Researcher: How does a nanobody grip a largely helical surface where acidic side chains sit among aromatic and aliphatic ones? That is the problem posed by this site on human Jerky protein homolog-like (JRKL).

The target sequence is: LQPEQIYNADETGLFWKCLPSRISVIKGKCTVPGHKSIEERVTIMCCANATGLHKLKLCVVGKAKKPRSFKSTDTLNLPVSYFSQKGAWMDLSIFRQWFDKIFVPQVREYLRSKGLQEKAVLLLDNSPTHPNENVLRSDDGQIFAKYLPPNVASLIQPSDQGVIATMKRNYRAGLLQNNLEEGNDLKSFWKKLTLLDALYEIAMAWNLVKPVTISRAW

The starting nanobody is: QLQLVESGGGLVQAGGSMRLSCAASGSIFGHRMGWHRQAPGKQRELVAMISGGKTAYDDSVKGRFTISRDNTKNTVYLQMNSLKVEDTAVYYCARLEFGKNEWDYWGQGTQVTVSS

Here is the predicted structure of the unmutated complex.
């Protein structure tokens, strides 16, 4: 397999209403100005190939059934693959659905566009939120997942903190930049943020992660 | 009330290029702007968006389409390269204001037809 046919996915939590603090971002929790502390969290799963040239649309798991749009047809146009779960956690059912309905078709389309065989492996750490690898395969068996021992996984997923940290930094910087462009005070801007705003901003933040940042993490 | 007017559509051969423009009657600064498309019999889909100097693209157009804007002219552009027959659609310019749950202004659309 070529490096473009080798994929990895990893997960992180995002407190999407958090304003960066001068004191620290140590906790990942924050308060919305003028409101009680809110634990508004989503789970983000990033997926890319080893070259970083194919970054899949982020998978986002939130508590809301769907971010409300005024038109039902717009839900298919979200900038992320959105799933709903009571606690906003990735689970076995969502992971399998993402693999079958999102990962496999998008990887096939990418590899076809590159003139490569539609053959790929998704390398994963061993996590209780991931289904048995026997069920994580395409109908023709050419696209499949493989769980790695921790010692091998650390070599292949060298730092999910580096790629994920870059994405989160881009997210927060982007919100601050948009606030400056709107000219609103920070309190008003953060108070009005919606989950839909967060989904668009995290998608843009993921787009800003350069291929070299991803390939170096291997 | 803001008006968005698309232009630049037409007929183009597969593999060709085309540039769409979206002129706004007022400021687009500080807002999300996006290009959507709707092929016959299909649902409208977002293909590109721009906000705060950042861009994002649907996978089907990544590497081929480029969204940009000129805030002094209140104009958003979509450069479409390496066009494919499946890019045939009506293309709409739209605005999404922060804090809103819908794209709140739409243009009339401009037809793009890619022939083989």
């Amino acid at each position: 397999l070529q490096p473009e046919q080798i994929y990895n996915a990893d997960e992180t939590g995002l407190f999407w209403k958090c304003l960066p603090s001068r004191i620290s971002v140590i906790k990942g929790k924050c308060t919305v100005p003028g409101h009680k502390s809110i634990e508004e969290r989503v789970t983000i799963m990033c997926c890319a190939n080893a070259t970083g040239l194919h970054k899949l649309k982020l998978c986002v798991v939130g508590k809301a059934k769907k971010p409300r749009s005024f038109k039902s047809t717009d839900t298919l146009n979200l900038p992320v693959s959105y799933f709903s779960q009571k606690g906003a956690w990735m689970d076995l059912s969502i992971f399998r659905q993402w693999f079958d309905k999102i990962f496999v078709p998008q990887v096939r389309e990418y590899l076809r566009s590159k003139g490569l065989q539609e053959k790929a492996v998704l390398l994963l750490d061993n996590s209780p939120t991931h289904p048995n690898e026997n069920v994580l395969r395409s109908d023709d068996g050419q696209i499949f997942a493989k769980y790695l021992p921790p010692n091998v996984a650390s070599l292949i997923q060298p730092s999910d903190q580096g790629v994920i940290a870059t994405m989160k930094r881009n997210y927060r910087a982007g919100l601050l930049q948009n606030n400056l462009e709107e000219g609103n005070d920070l309190k008003s801007f953060w108070k009005k943020l919606t989950l839909l705003d967060a989904l668009y901003e995290i998608a843009m933040a993921w787009n800003l992660v350069k291929p070299v940042t991803i390939s170096r993490a291997w | 009330q803001l008006q968005l007017v698309e232009s630049g559509g037409g007929l183009v051969q597969a593999g060709g290029s085309m540039r769409l423009s979206c002129a706004a009657s007022g400021s687009i600064f500080g807002h999300r702007m996006g290009w959507h498309r709707q092929a016959p019999g299909k649902q409208r889909e977002l293909v590109a968006m721009i906000s705060g100097g950042k861009t994002a693209y649907d996978d089907s157009v990544k590497g081929r389409f480029t969204i940009s804007r000129d805030n002094t002219k209140n104009t958003v552009y979509l450069q479409m390269n390496s066009l494919k027959v499946e890019d045939t659609a009506v293309y709409y310019c739209a605005r999404l204001e922060f804090g809103k749950n819908e794209w709140d202004y739409w243009g009339q659309g401009t037809q793009v037809t890619v022939s083989s």

Modeller: It has to cover nonpolar surface without burying charges that lack a partner. All the structures and outcomes we discuss are computed, and none is confirmed by experiment. Numbering runs sequentially along each chain, with no antibody scheme. Each design is built on and compared with the baseline, the best so far.

Researcher: What do F29Y in CDR1 and F98I in CDR3 do?

Modeller: Predicted affinity hardly moves, and the baseline stays. Either ring at binder position 29 rests against target E181. Isoleucine at 98 keeps phenylalanine's contacts with target N178, E182 and F189 but loses D197, so an aliphatic group seems able to cover much of this patch.

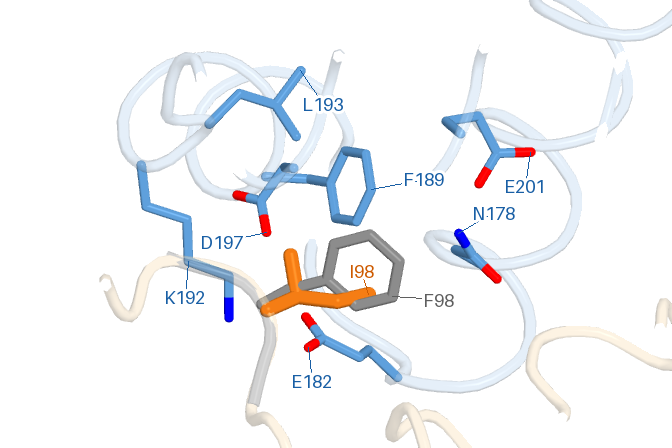
F98I beside target N178, E182, F189 and D197, with the old side chain gray, the new one orange and target residues blue. The close-ups each come from a single predicted structure, whose polar contacts are dashed; the description keeps to bonds found in a majority of the models.

Researcher: And K54F in CDR2 with W103A in CDR3?

Modeller: That design ranks far lower. Binder K54 forms a salt bridge with target E201 and lies against M204 and L208, while binder W103 both covers and hydrogen-bonds to target Y200. The substitutions remove the charge and the indole together, and the nanobody can no longer be placed reliably. Either loss could be responsible.

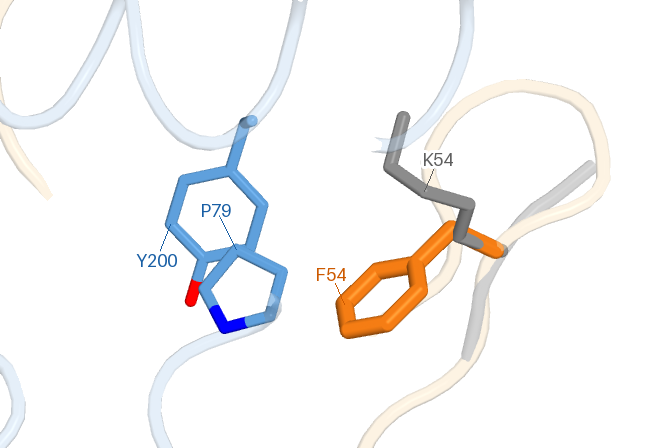
K54F, with the old binder overlaid on the new pose and target P79 and Y200 drawn.

Researcher: What about S51N in CDR2 with W103F?

Modeller: The pair is disfavored by the calculation. In the baseline, binder S51 hydrogen-bonds to target N178 and touches M204. Asparagine needs more room, and phenylalanine at 103 has no donor for target Y200. Both could matter, but the new pose is too uncertain to interpret.

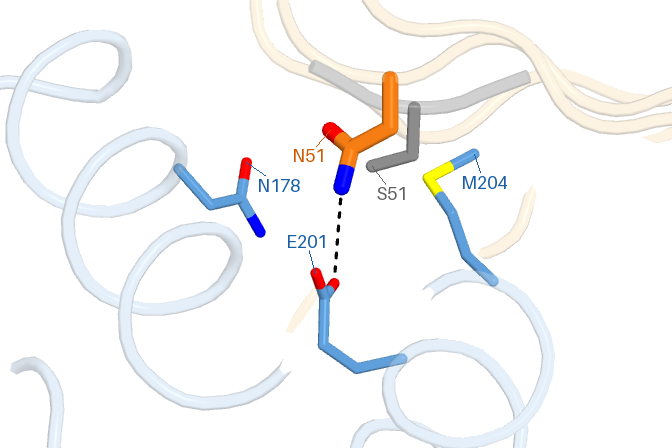
S51N with target N178, E201 and M204.

Researcher: How about A56Y in CDR2 with W103Y?

Modeller: Predicted affinity rises, and both enter the baseline. Binder A56 only grazes target M204 and N207, whereas tyrosine reaches target P79, and aromatic rings often sit well against proline. Binder Y103 retains a hydrogen bond to target Y200. In the framework, H36 gains a hydrogen bond to target N77, though binder S51 loses its bond to target N178. Neither substitution can take sole credit.

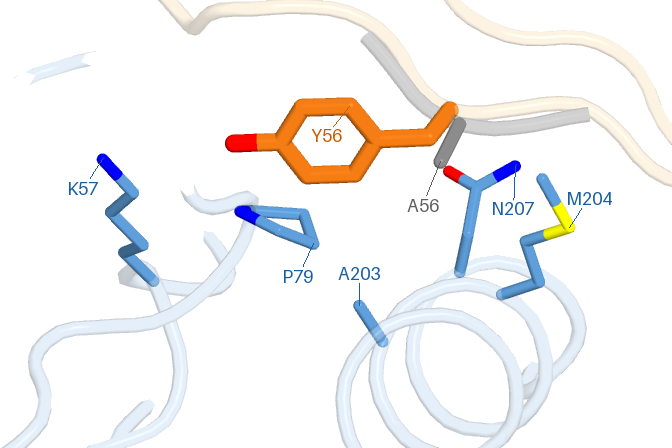
A56Y among target P79, A203, M204 and N207.

Researcher: What happens with G30R in CDR1 and N101M in CDR3?

Modeller: The design ranks about level, so neither is kept. Where glycine only brushes target E181 and E182, arginine lies against both and hydrogen-bonds to the E181 backbone. Binder position 101 trades target T194 for R68. New contacts evidently need not improve the prediction.

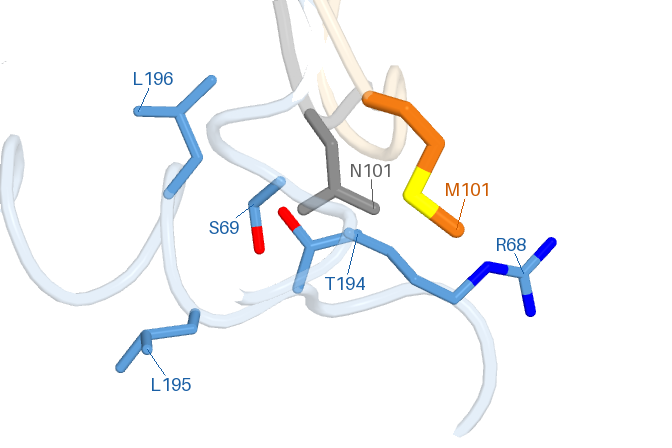
N101M near target R68, S69 and T194.

Researcher: And R32K in CDR1 with N101D?

Modeller: Predicted binding is essentially unchanged, and the baseline stands. Lysine keeps arginine's salt bridge to target D197 and its contact with Y200, but lacks the bridge to E201 and the bond to the D197 backbone. Binder D101 exchanges contact with target T194 for backbone hydrogen bonding to S69. The effects could be small or could cancel.

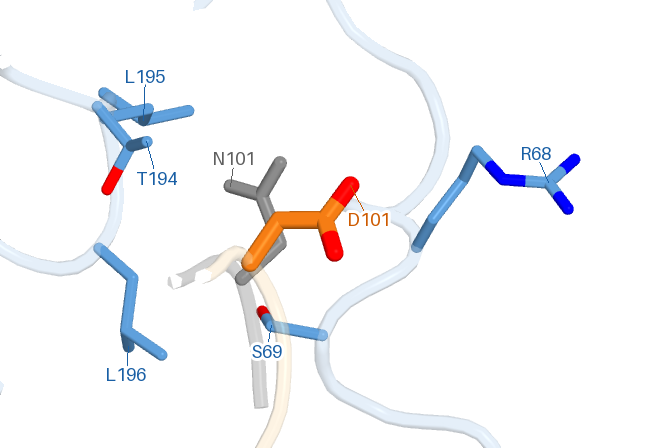
N101D alongside target R68, S69 and T194.

Researcher: What does N101T do alone?

Modeller: It ranks worse and is dropped. Asparagine rests on target T194, which threonine scarcely reaches. Binder R32 also loses contact with target Y200, and binder H36 with target N77. Threonine's branching near the backbone may shift the loop and reseat the nanobody.

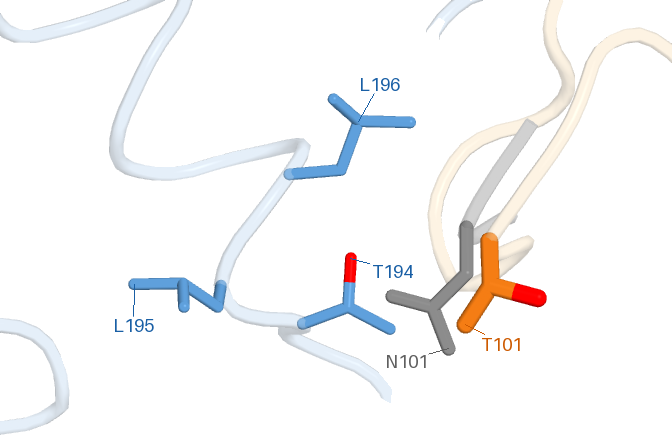
N101T with target T194, L195 and L196.

Researcher: What about R32K with Y56A?

Modeller: Predicted affinity falls sharply, and no dependable pose emerges. Alanine removes the ring that meets target P79, while lysine replaces the group bridging target D197 and E201. Since R32K is tolerated alongside N101D, suspicion falls on Y56A, though this pair doesn't isolate it.

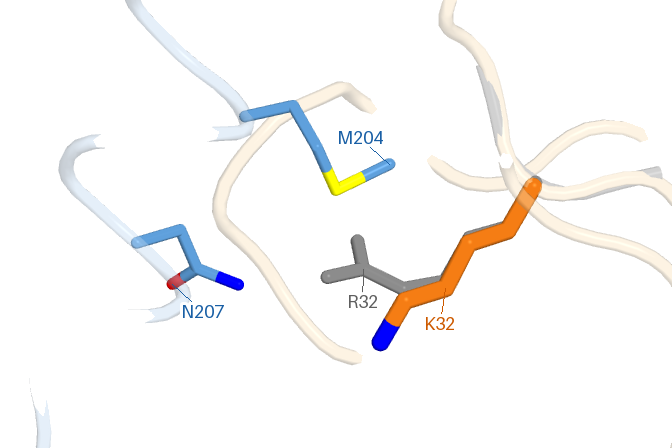
R32K, with the old binder superimposed on the new pose and target M204 and N207 shown.

Researcher: And K54R with N101D?

Modeller: This pair is favored by the calculation and becomes the baseline. Arginine preserves lysine's salt bridge to target E201 and contacts with M204 and L208, and extends to G174. Binder S51 regains its hydrogen bond to target N178. Binder D101 leaves target T194 and only skims R68, S69 and L196. Arginine's reach is a plausible explanation, but the two contributions aren't separated.

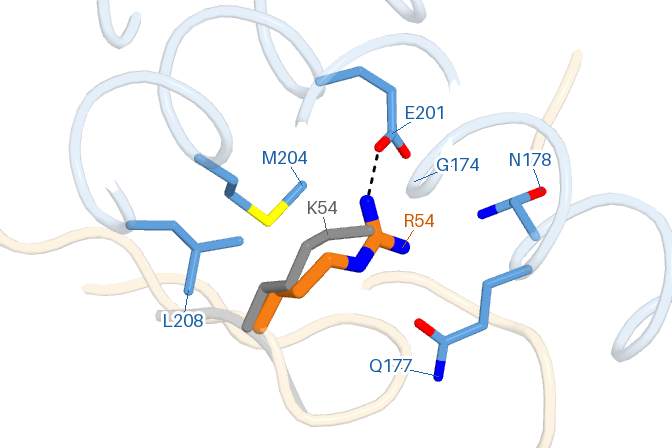
K54R among target G174, E201, M204 and L208.

Researcher: What does R54Y do?

Modeller: It is predicted to weaken binding greatly, so arginine stays. Tyrosine still meets target G174, M204 and L208, and adds hydrogen bonds to the backbone of N170 and G174, but the E201 salt bridge disappears. Framework L46 also leaves target N77 and P79. I infer that positive charge matters here more than extra neutral hydrogen bonds.

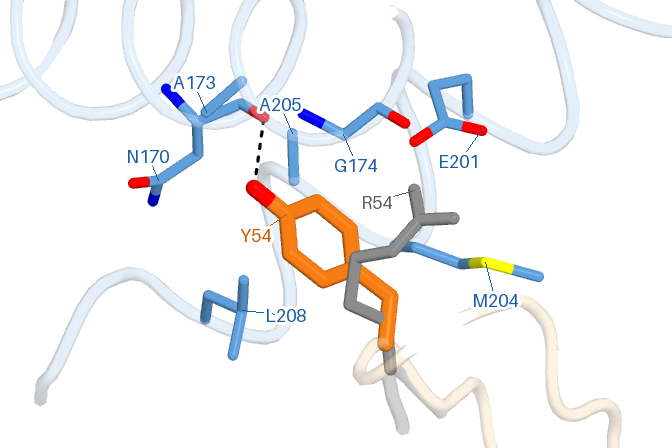
R54Y with target N170, G174, E201, M204 and L208.

Researcher: How about M49A in CDR2?

Modeller: It ranks higher and joins the baseline. Alanine touches target Y200, as methionine does. Elsewhere, binder E45 meets target L76, binder T55 gains a hydrogen bond to target N207, and binder K100 gains a backbone hydrogen bond to target T194. Less bulk may let the surrounding surfaces settle together.

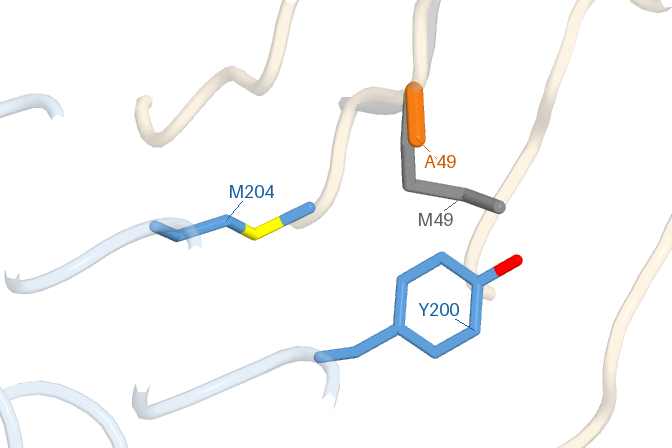
M49A beside target Y200 and M204.

Researcher: And Y56L?

Modeller: Predicted affinity falls, so tyrosine remains. Leucine keeps the contacts with target P79 and A203 and adds M204, so the local contacts don't explain the drop. Binder T55 does lose a hydrogen bond to target N207, and binder R54 its contact with target G174. Perhaps the flat ring seats CDR2 better than a branched chain.

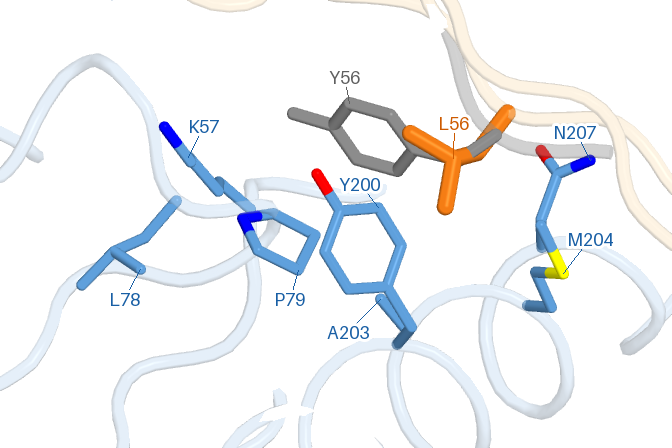
Y56L among target P79, A203, M204 and N207.

Researcher: What does K100H in CDR3 do?

Modeller: The calculation has no real preference, and lysine stays. Both residues make a backbone hydrogen bond to target T194, which suggests that the side chain matters little.

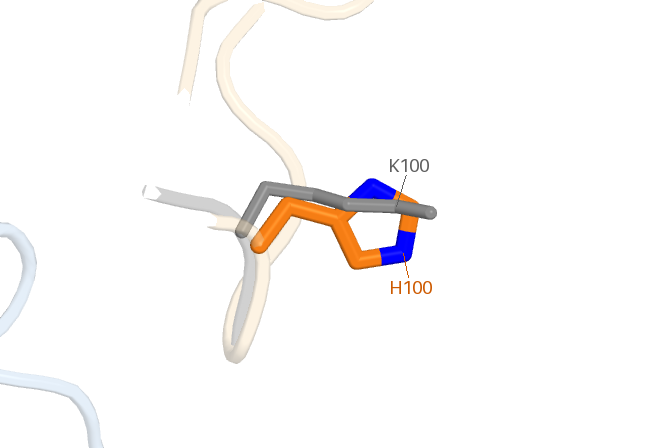
K100H, with no target residue near enough to draw.

Researcher: And S51F with F98Y?

Modeller: The design ranks about the same, leaving the baseline in place. Binder position 51 moves from target M204 to N178. Tyrosine at 98 keeps target F189, K192, L193 and D197, loses E182, and hydrogen-bonds to the F189 backbone. Binder T55 loses a bond to target N207, so gains and losses may balance.

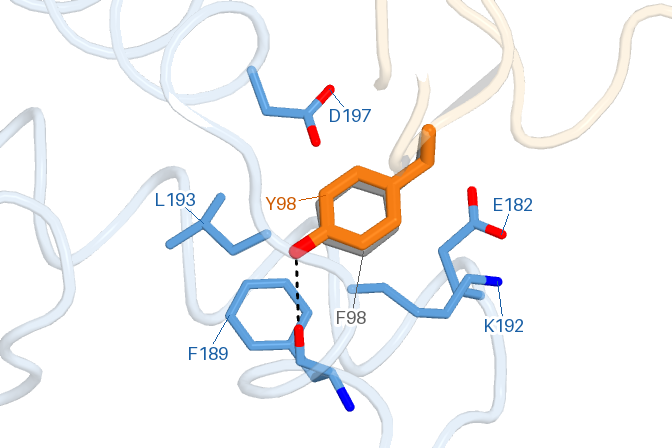
F98Y with target E182, F189, K192, L193 and D197.

Researcher: Which design ranks best overall?

Modeller: The one carrying M49A, K54R, A56Y, N101D and W103Y. It ranks far better than the start, and its interface is predicted with confidence.

Its sequence is: QLQLVESGGGLVQAGGSMRLSCAASGSIFGHRMGWHRQAPGKQRELVAAISGGRTYYDDSVKGRFTISRDNTKNTVYLQMNSLKVEDTAVYYCARLEFGKDEYDYWGQGTQVTVSS

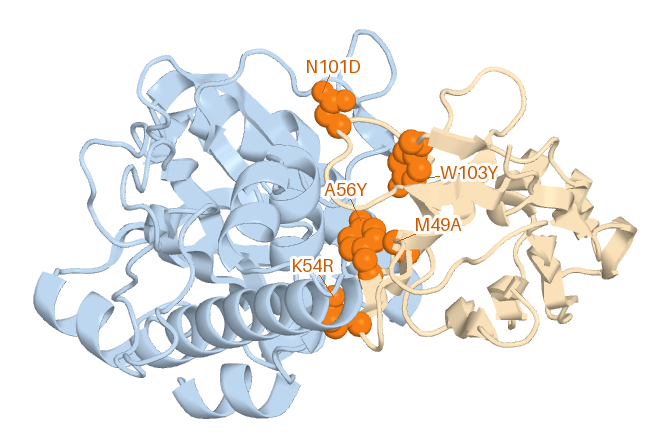
The whole final complex, with the target pale blue, the binder pale orange and side chains that differ from the start as orange spheres.

Researcher: So what does this target want from a binder?

Modeller: The predictions favor long, positive side chains facing its acidic helix. Binder R32 pairs with target D197 and E201, and binder R54 pairs with E201 while covering target M204 and L208. Around target Y200, they favor a small alanine at binder position 49, with nonpolar contacts from binder L46 and L96 and, less certainly, a hydrogen-bonding aromatic at 103. Tyrosine is preferred at binder position 56, against target P79 and A203.

Binder position 98 covers the patch around target F189 and appears to accept phenylalanine, isoleucine or tyrosine, while positions 99 to 101 contribute backbone hydrogen bonds. The predictions argue against a neutral aromatic at binder position 54, leucine at 56 and threonine at 101. On the weaker evidence of paired substitutions, they also discourage alanine at 56 and alanine or phenylalanine at 103.